# Designing a minibinder against a PaaI family thioesterase

The target is a PaaI family thioesterase from Sporichthya. Its site combines β-strands, adjoining helices and loops, and is met by a 64-residue binder. All structures and binding predictions here come from computation, not measurement.

Target sequence: MSNQTLEPLEPELEHLHNRPGPQAPSAEWAEWANGTPQLRGLGIECTAAADGTAEFTVSSVPYVPNPNGSVNGGMLSAIADQVMGVLTAMACPPGYLAATASLHIQFHRPAHAPLDVRGALLPGGSRVKFVEVVIRDRTGEHCATAQGTMIVGGAARPESGESR

Starting binder: SEFDEPPSEEEKEILRALIAETEAYIAEAEAAGISASDVPPPGEGWSGLNARQYLEFLRETLAA

The two are predicted to dock like this:
């Protein structure tokens, strides 16, 4: 079978529609985030979510470490991207898709798992979101900083395909 | 809800710049014989969109 386009799998689309209500407590939002296959695939667990912020842990990274035992920089970048996506999705209506327009990451020092990862929305708009991610490692040191621009738009129609 | 409103003028400027960047990226790929549907967008990331899908997504978002 030829796959000439990429689209979310049906379970991921339904998950985007099943977000908690805007008044839901942190634990309910964390549970929703943890239902995201992309987080599970990288070993990311959401532990708290609040207005425009979320906290995550990564107990172990599913990839061979650098020779010094630290987490590979490409894996830190992938973790940051998934955290940005989930955090952005939390800030959007059900069924809205978030796309990464840009991601910049600085590696300040080697990071050794477990990781603590914090995402926060920066001032922005409804359709263009700016996000910062801070990664700390098991020593508590700030090991990486990422910033990204996320674009938000409807991937699934609420009801009828009304005008945009 | 803020999503009932069109993008702000500041957001539209950002979207237009991203559209232009993506168009240039696609033009370079196609000049090299590579289909836009076979490459990730310049930013790569969360959505899993290819560059053509990303361009359409940007255009639809701008027009919202």

The binder's N-terminal loop and first helix meet the target loop around R127. Its central loop reaches target D81 and A98–T100, and its second helix lies over target I151.

Mutations always refer to the binder. Each trial is compared with the reference, the best design so far.

## Trial 1: P40S + E44D

Both sit in the central loop, where P40 has no steady contact and E44 only grazes target T100. The pair is predicted to boost binding and becomes the reference. D44 packs against target A99 and T100 and hydrogen-bonds to T100, while binder G45 gains backbone bonds to target D81 and Q82. The shorter acid may seat the loop better, though S40 could also contribute.

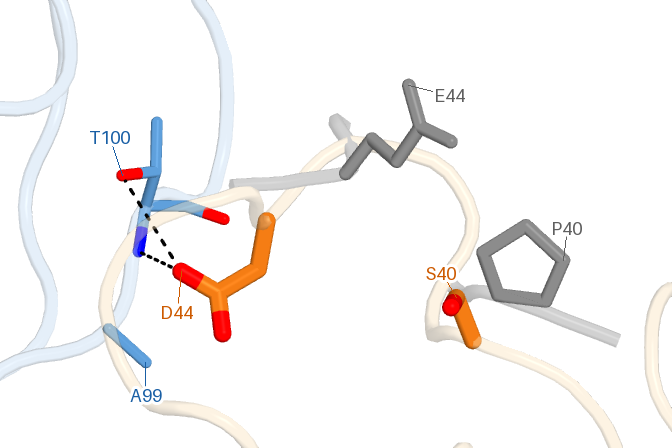
E44D and P40S with target A99 and T100; old side chains are gray, new ones orange and target residues blue. The close-ups each come from a single predicted structure, whose polar contacts are dashed; some don't hold up in repeat predictions, and the text doesn't count them.

## Trial 2: D44F + E60Q

D44 hydrogen-bonds to target T100, whereas E60, in the second helix, has no steady partner. Together the mutations are predicted to diminish binding. F44 still touches T100, but its hydrogen bonds and those of binder G45 are gone, and Q60 only brushes target P158. Ring packing seems a poor substitute for polar contacts here.

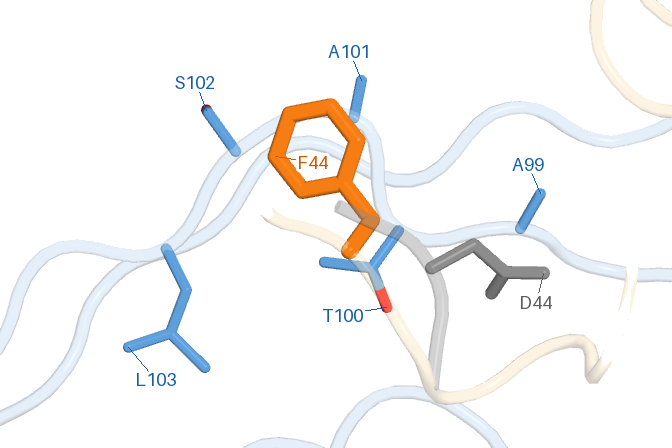
D44F beside target A99–L103.

## Trial 3: G45E + F57A

The backbone of loop residue G45 bonds to target D81 and Q82, and helix residue F57 covers target L97, A99 and I151–G153. Predicted binding is sharply diminished, and no reliable pose emerges. Crowding the loop or removing the aromatic ring could each be responsible.

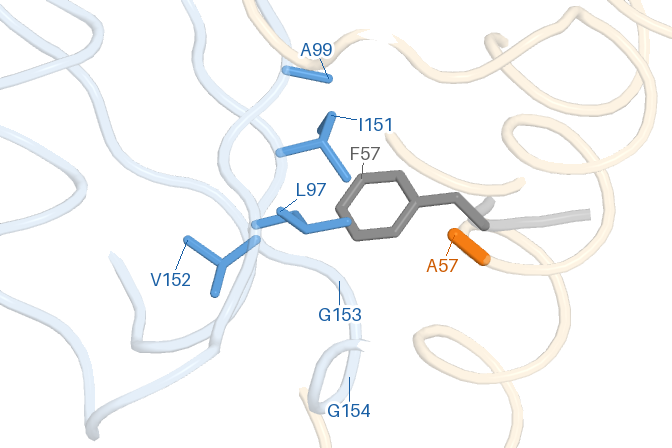
F57A with target L97, A99 and I151–G154.

## Trial 4: F3Q + D44L

In the N-terminal loop, F3 rests on target C92, P93, Y96, S126, R127 and V152; D44 holds target A99 and T100. This pair is predicted to diminish binding. Q3 retains only P93, L44 shifts to target D81, and binder E2 loses its salt bridge to target K129. Both loops probably grip less well.

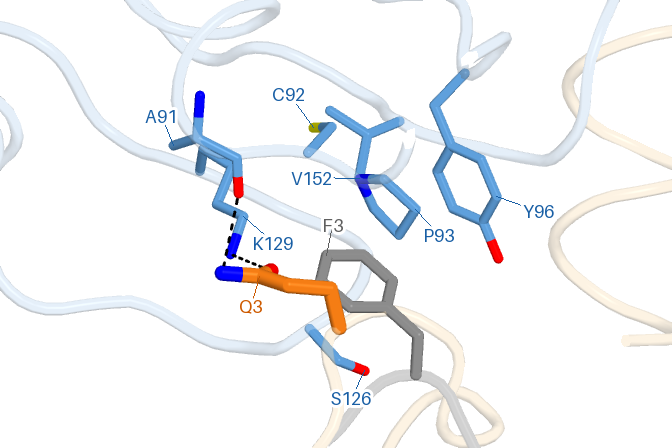
F3Q near target C92, P93, Y96 and V152.

## Trial 5: E11D + P41S + T61V

E11, in the first helix, hydrogen-bonds to the target backbone at S126–V128. Loop residue P41 has no steady contact, and T61, in the second helix, touches target R127. A boost in binding is predicted, and this becomes the reference. D11 keeps the bonds to S126 and R127, V61 packs on R127 and target I151, and binder P42 reaches target A101, although D44 loses some contacts. Valine plausibly suits the nonpolar I151, but no mutation is isolated.

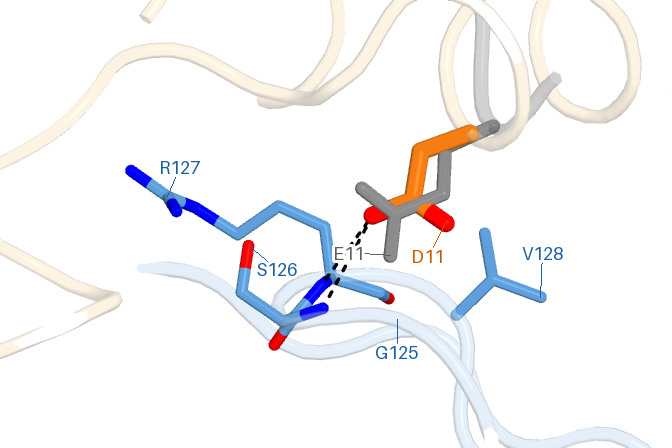
E11D against target G125–V128.

## Trial 6: E2S + P6W + D11W

E2 forms a salt bridge with target K129, P6 skims target R127, and D11 bonds to the S126–R127 backbone. The combination is predicted to diminish binding greatly. W6 finds target G125, V128 and F130, but the salt bridge and position 11's hydrogen bonds vanish. Added nonpolar contact apparently cannot replace them.

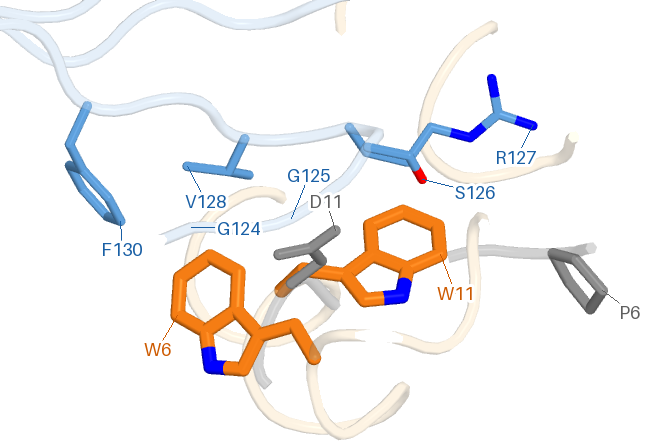
D11W and P6W around target G124–V128 and F130.

## Trial 7: D11W + S47N

D11 holds the target's S126–R127 loop, and S47, in the central loop, packs on target A99. Modelled binding is heavily diminished, with no dependable pose. Tryptophan cannot accept hydrogen bonds as a carboxylate does, a likely cause, though N47 may share the blame.

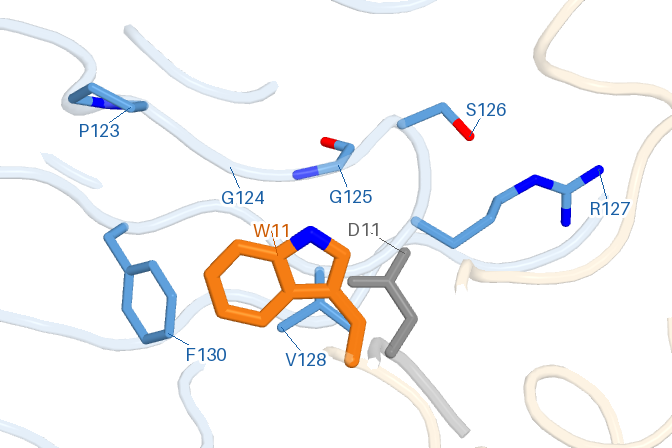
D11W beside target P123–V128 and F130.

## Trial 8: P6A + P7V

These N-terminal prolines lie by target R127, P6 loosely and P7 closely. Replacing them is predicted to diminish binding. V7 still packs there, but binder E5 loses its backbone bond to R127. The prolines may hold this loop in shape.

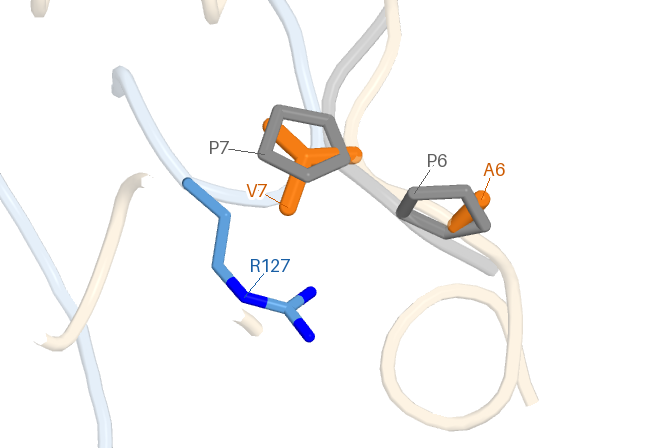
P7V and P6A near target R127.

## Trial 9: F3M + E5L + L58S

F3 packs on target C92, P93 and Y96, E5's backbone bonds to target R127, and L58, in the second helix, touches target I151. The prediction is diminished binding. M3 and L5 preserve those contacts, whereas S58 scarcely reaches I151. Lost nonpolar cover there is a plausible explanation.

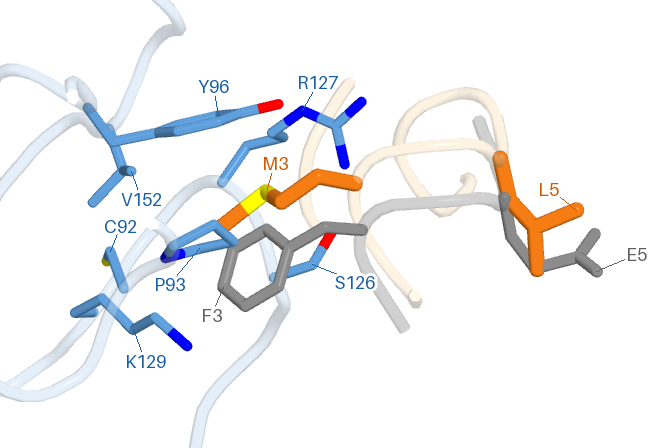
F3M and E5L with target C92, P93, Y96 and R127.

## Trial 10: E2D + F3S

E2 contacts target S126, R127 and K129, while F3 sits on target C92, P93 and Y96. Shortening both is predicted to diminish binding. D2 keeps only the K129 salt bridge, and S3 hydrogen-bonds to K129 but leaves Y96. New polar contacts seem not to repay the lost packing.

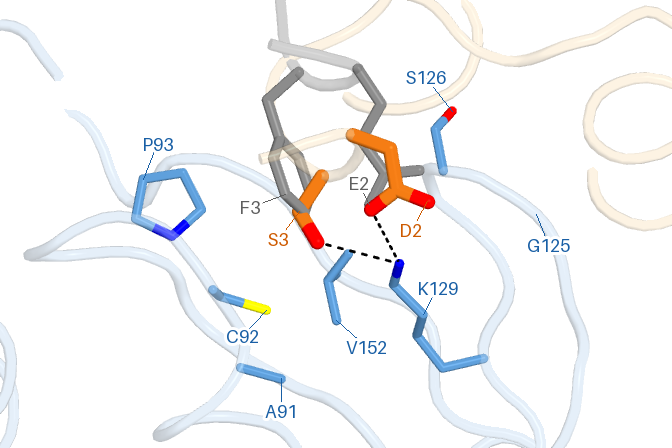
F3S and E2D near target C92, P93, S126 and K129.

## Trial 11: E2I + F57M

E2 pairs with target K129, and F57 spans target L97, A99 and I151–G153. Here binding is predicted to diminish substantially. I2 moves onto target P93 and Y96, binder F3 loses Y96 and target C92, and M57 misses L97 and V152. The rearranged N-terminus and poorer strand coverage probably both matter.

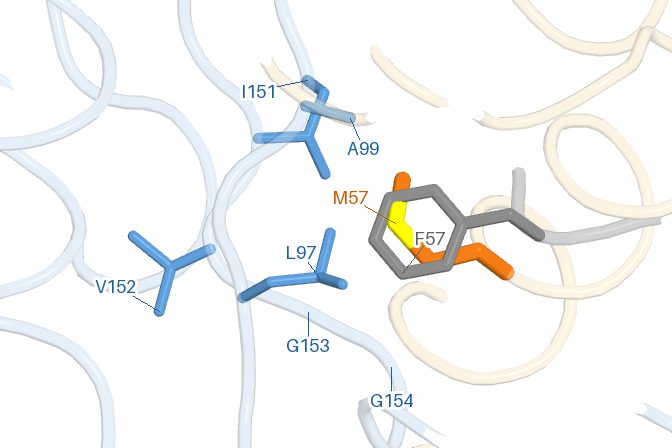
F57M over target L97, A99 and I151–G154.

## Trial 12: P42E + V61L

Loop residue P42 touches target A101, and V61 rests on target R127 and I151. Predicted binding is greatly diminished. Both replacements make only glancing contacts, and binder W46 loses its hydrogen bond to the target A98 backbone. The larger side chains may unseat the binder.

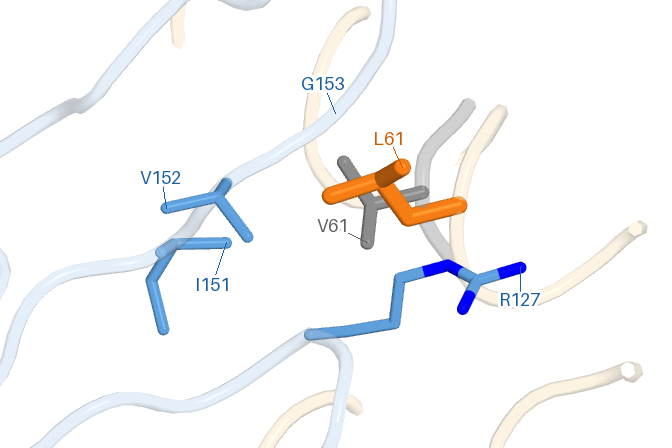
V61L by target R127 and I151–G153.

## Trial 13: E2W + D11N + I14M

E2 bridges to target K129, D11 bonds to target S126 and R127, and I14, in the first helix, touches target V128. The trio is predicted to diminish binding severely, leaving no trustworthy pose. Removing both negative charges beside this basic region may be responsible.

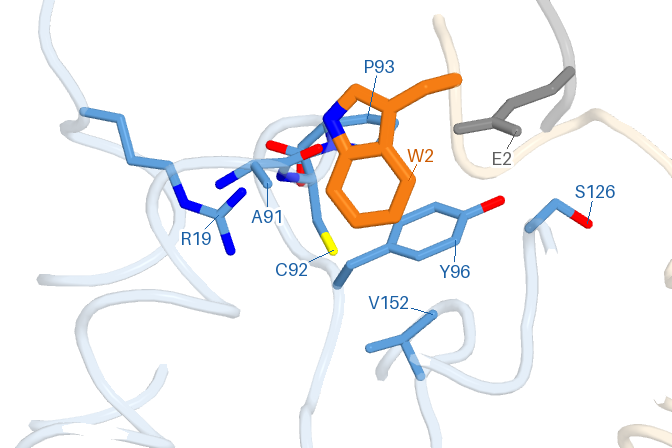
E2W, laid onto the earlier design's pose, near target C92, P93, Y96 and S126.

## Trial 14: P42A + W46Y + S47G

P42 and S47 touch target A101 and A99, respectively. W46 nestles among target T36, Q38, Q82, G85, V86 and A98, hydrogen-bonding to the A98 backbone. These mutations are predicted to diminish binding. A42 keeps its contact, but Y46 moves to target L16 and G47 to target E12. The pocket seems to favor tryptophan's broad ring and hydrogen-bond donor.

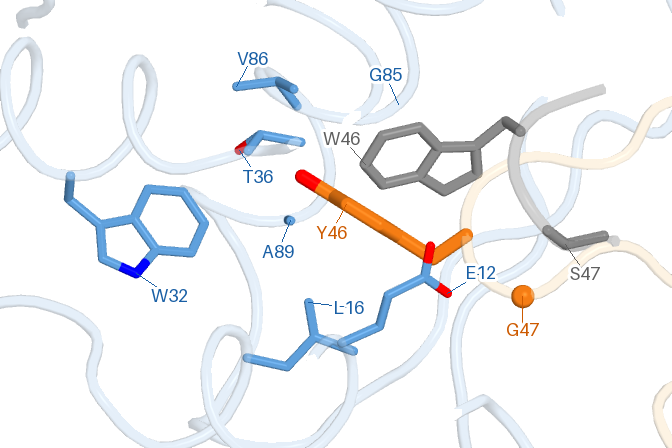
W46Y and S47G with target E12, L16, T36 and V86, the old binder laid onto the new pose.

## Trial 15: G43N + L49I

In the central loop, G43 shares a backbone hydrogen bond with target T100, and L49 grazes target A99. Binding is expected to diminish steeply. N43 bonds to target A101 instead, I49 has no steady partner, and binder P42 and S47 lose their packing. Asparagine may pull the loop out of register.

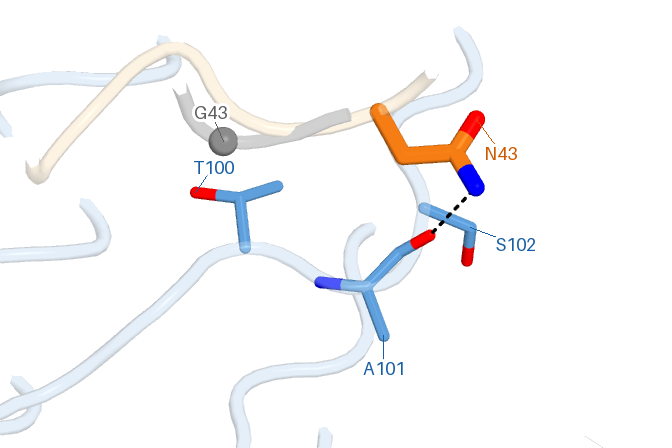
G43N with target T100–S102, the old binder laid onto the new pose.

## Trial 16: G43A + E60A

G43 bonds to the target T100 backbone, and E60 has no steady contact. The two alanines are predicted to boost binding and are carried into the reference. A43 keeps the bond and packs on target A99, which binder S47 and Y54 relinquish. A methyl group may fit where asparagine does not, and A60 may stabilize its helix.

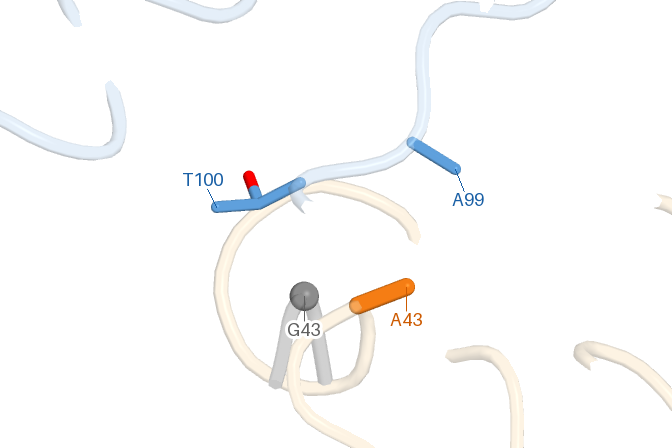
G43A against target A99 and T100.

## Trial 17: D11W + S47N

This pair returns on the current reference, where D11 still bonds to target S126 and R127 but S47 only skims target A98 and A99. Again it is predicted to diminish binding drastically, without a credible pose. With S47 so lightly engaged, suspicion falls mainly on losing D11.

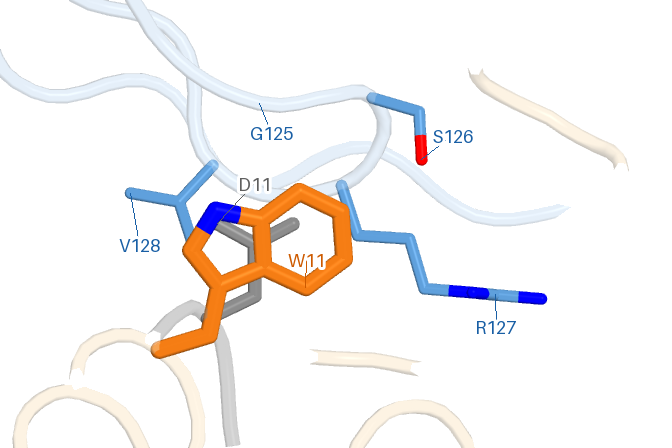
D11W at target G125–V128.

## Trial 18: E5Q + P7F

E5's backbone bonds to target R127, on which P7 packs. The substitutions are predicted to diminish binding strongly. F7 still touches R127, but the backbone bonds to it from binder positions 2 and 5 disappear. As in trial 8, replacing proline may disturb the loop.

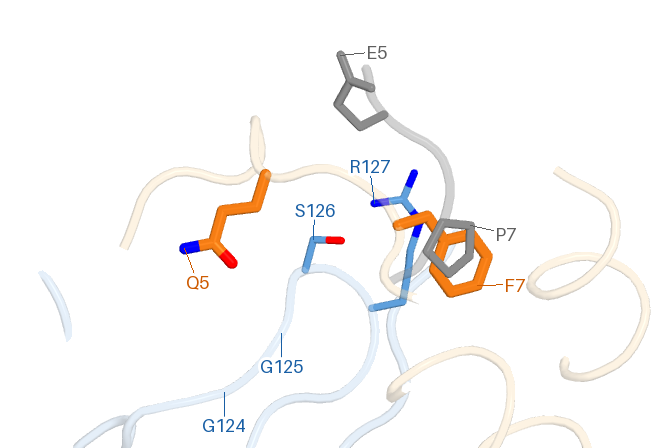
P7F and E5Q along target G124–R127.

## The resulting design

The best design comes from trial 16 and carries E11D + P40S + P41S + G43A + E44D + E60A + T61V. Its interface is confidently modelled, and it is predicted to bind far better than the start.

Final binder: SEFDEPPSEEDKEILRALIAETEAYIAEAEAAGISASDVSSPADGWSGLNARQYLEFLRAVLAA

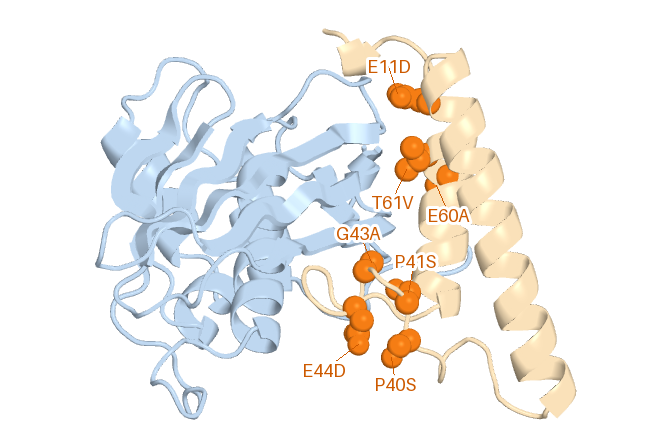
The final complex, target pale blue and binder pale orange, with side chains that differ from the start as orange spheres.

## What this target wants

Because mutations came in groups, individual preferences remain inferences. Near the target's S126–K129 segment, the predictions favor acids at binder positions 2 and 11, prolines at 6 and 7, and phenylalanine at 3 against target P93 and Y96.

In the binder's central loop, they favor W46 in its pocket and a small residue at 43 that pairs with the target T100 backbone. Aspartate is preferred at 44, although it has no steady contact in the final model. Over the target strands, they favor nonpolar binder residues: F57, L58 and a compact V61, with L15 and L18 also covering target I151.

The predictions argue against removing the acids, shrinking the aromatic anchors, or adding bulk at binder positions 11, 42–45 and 61.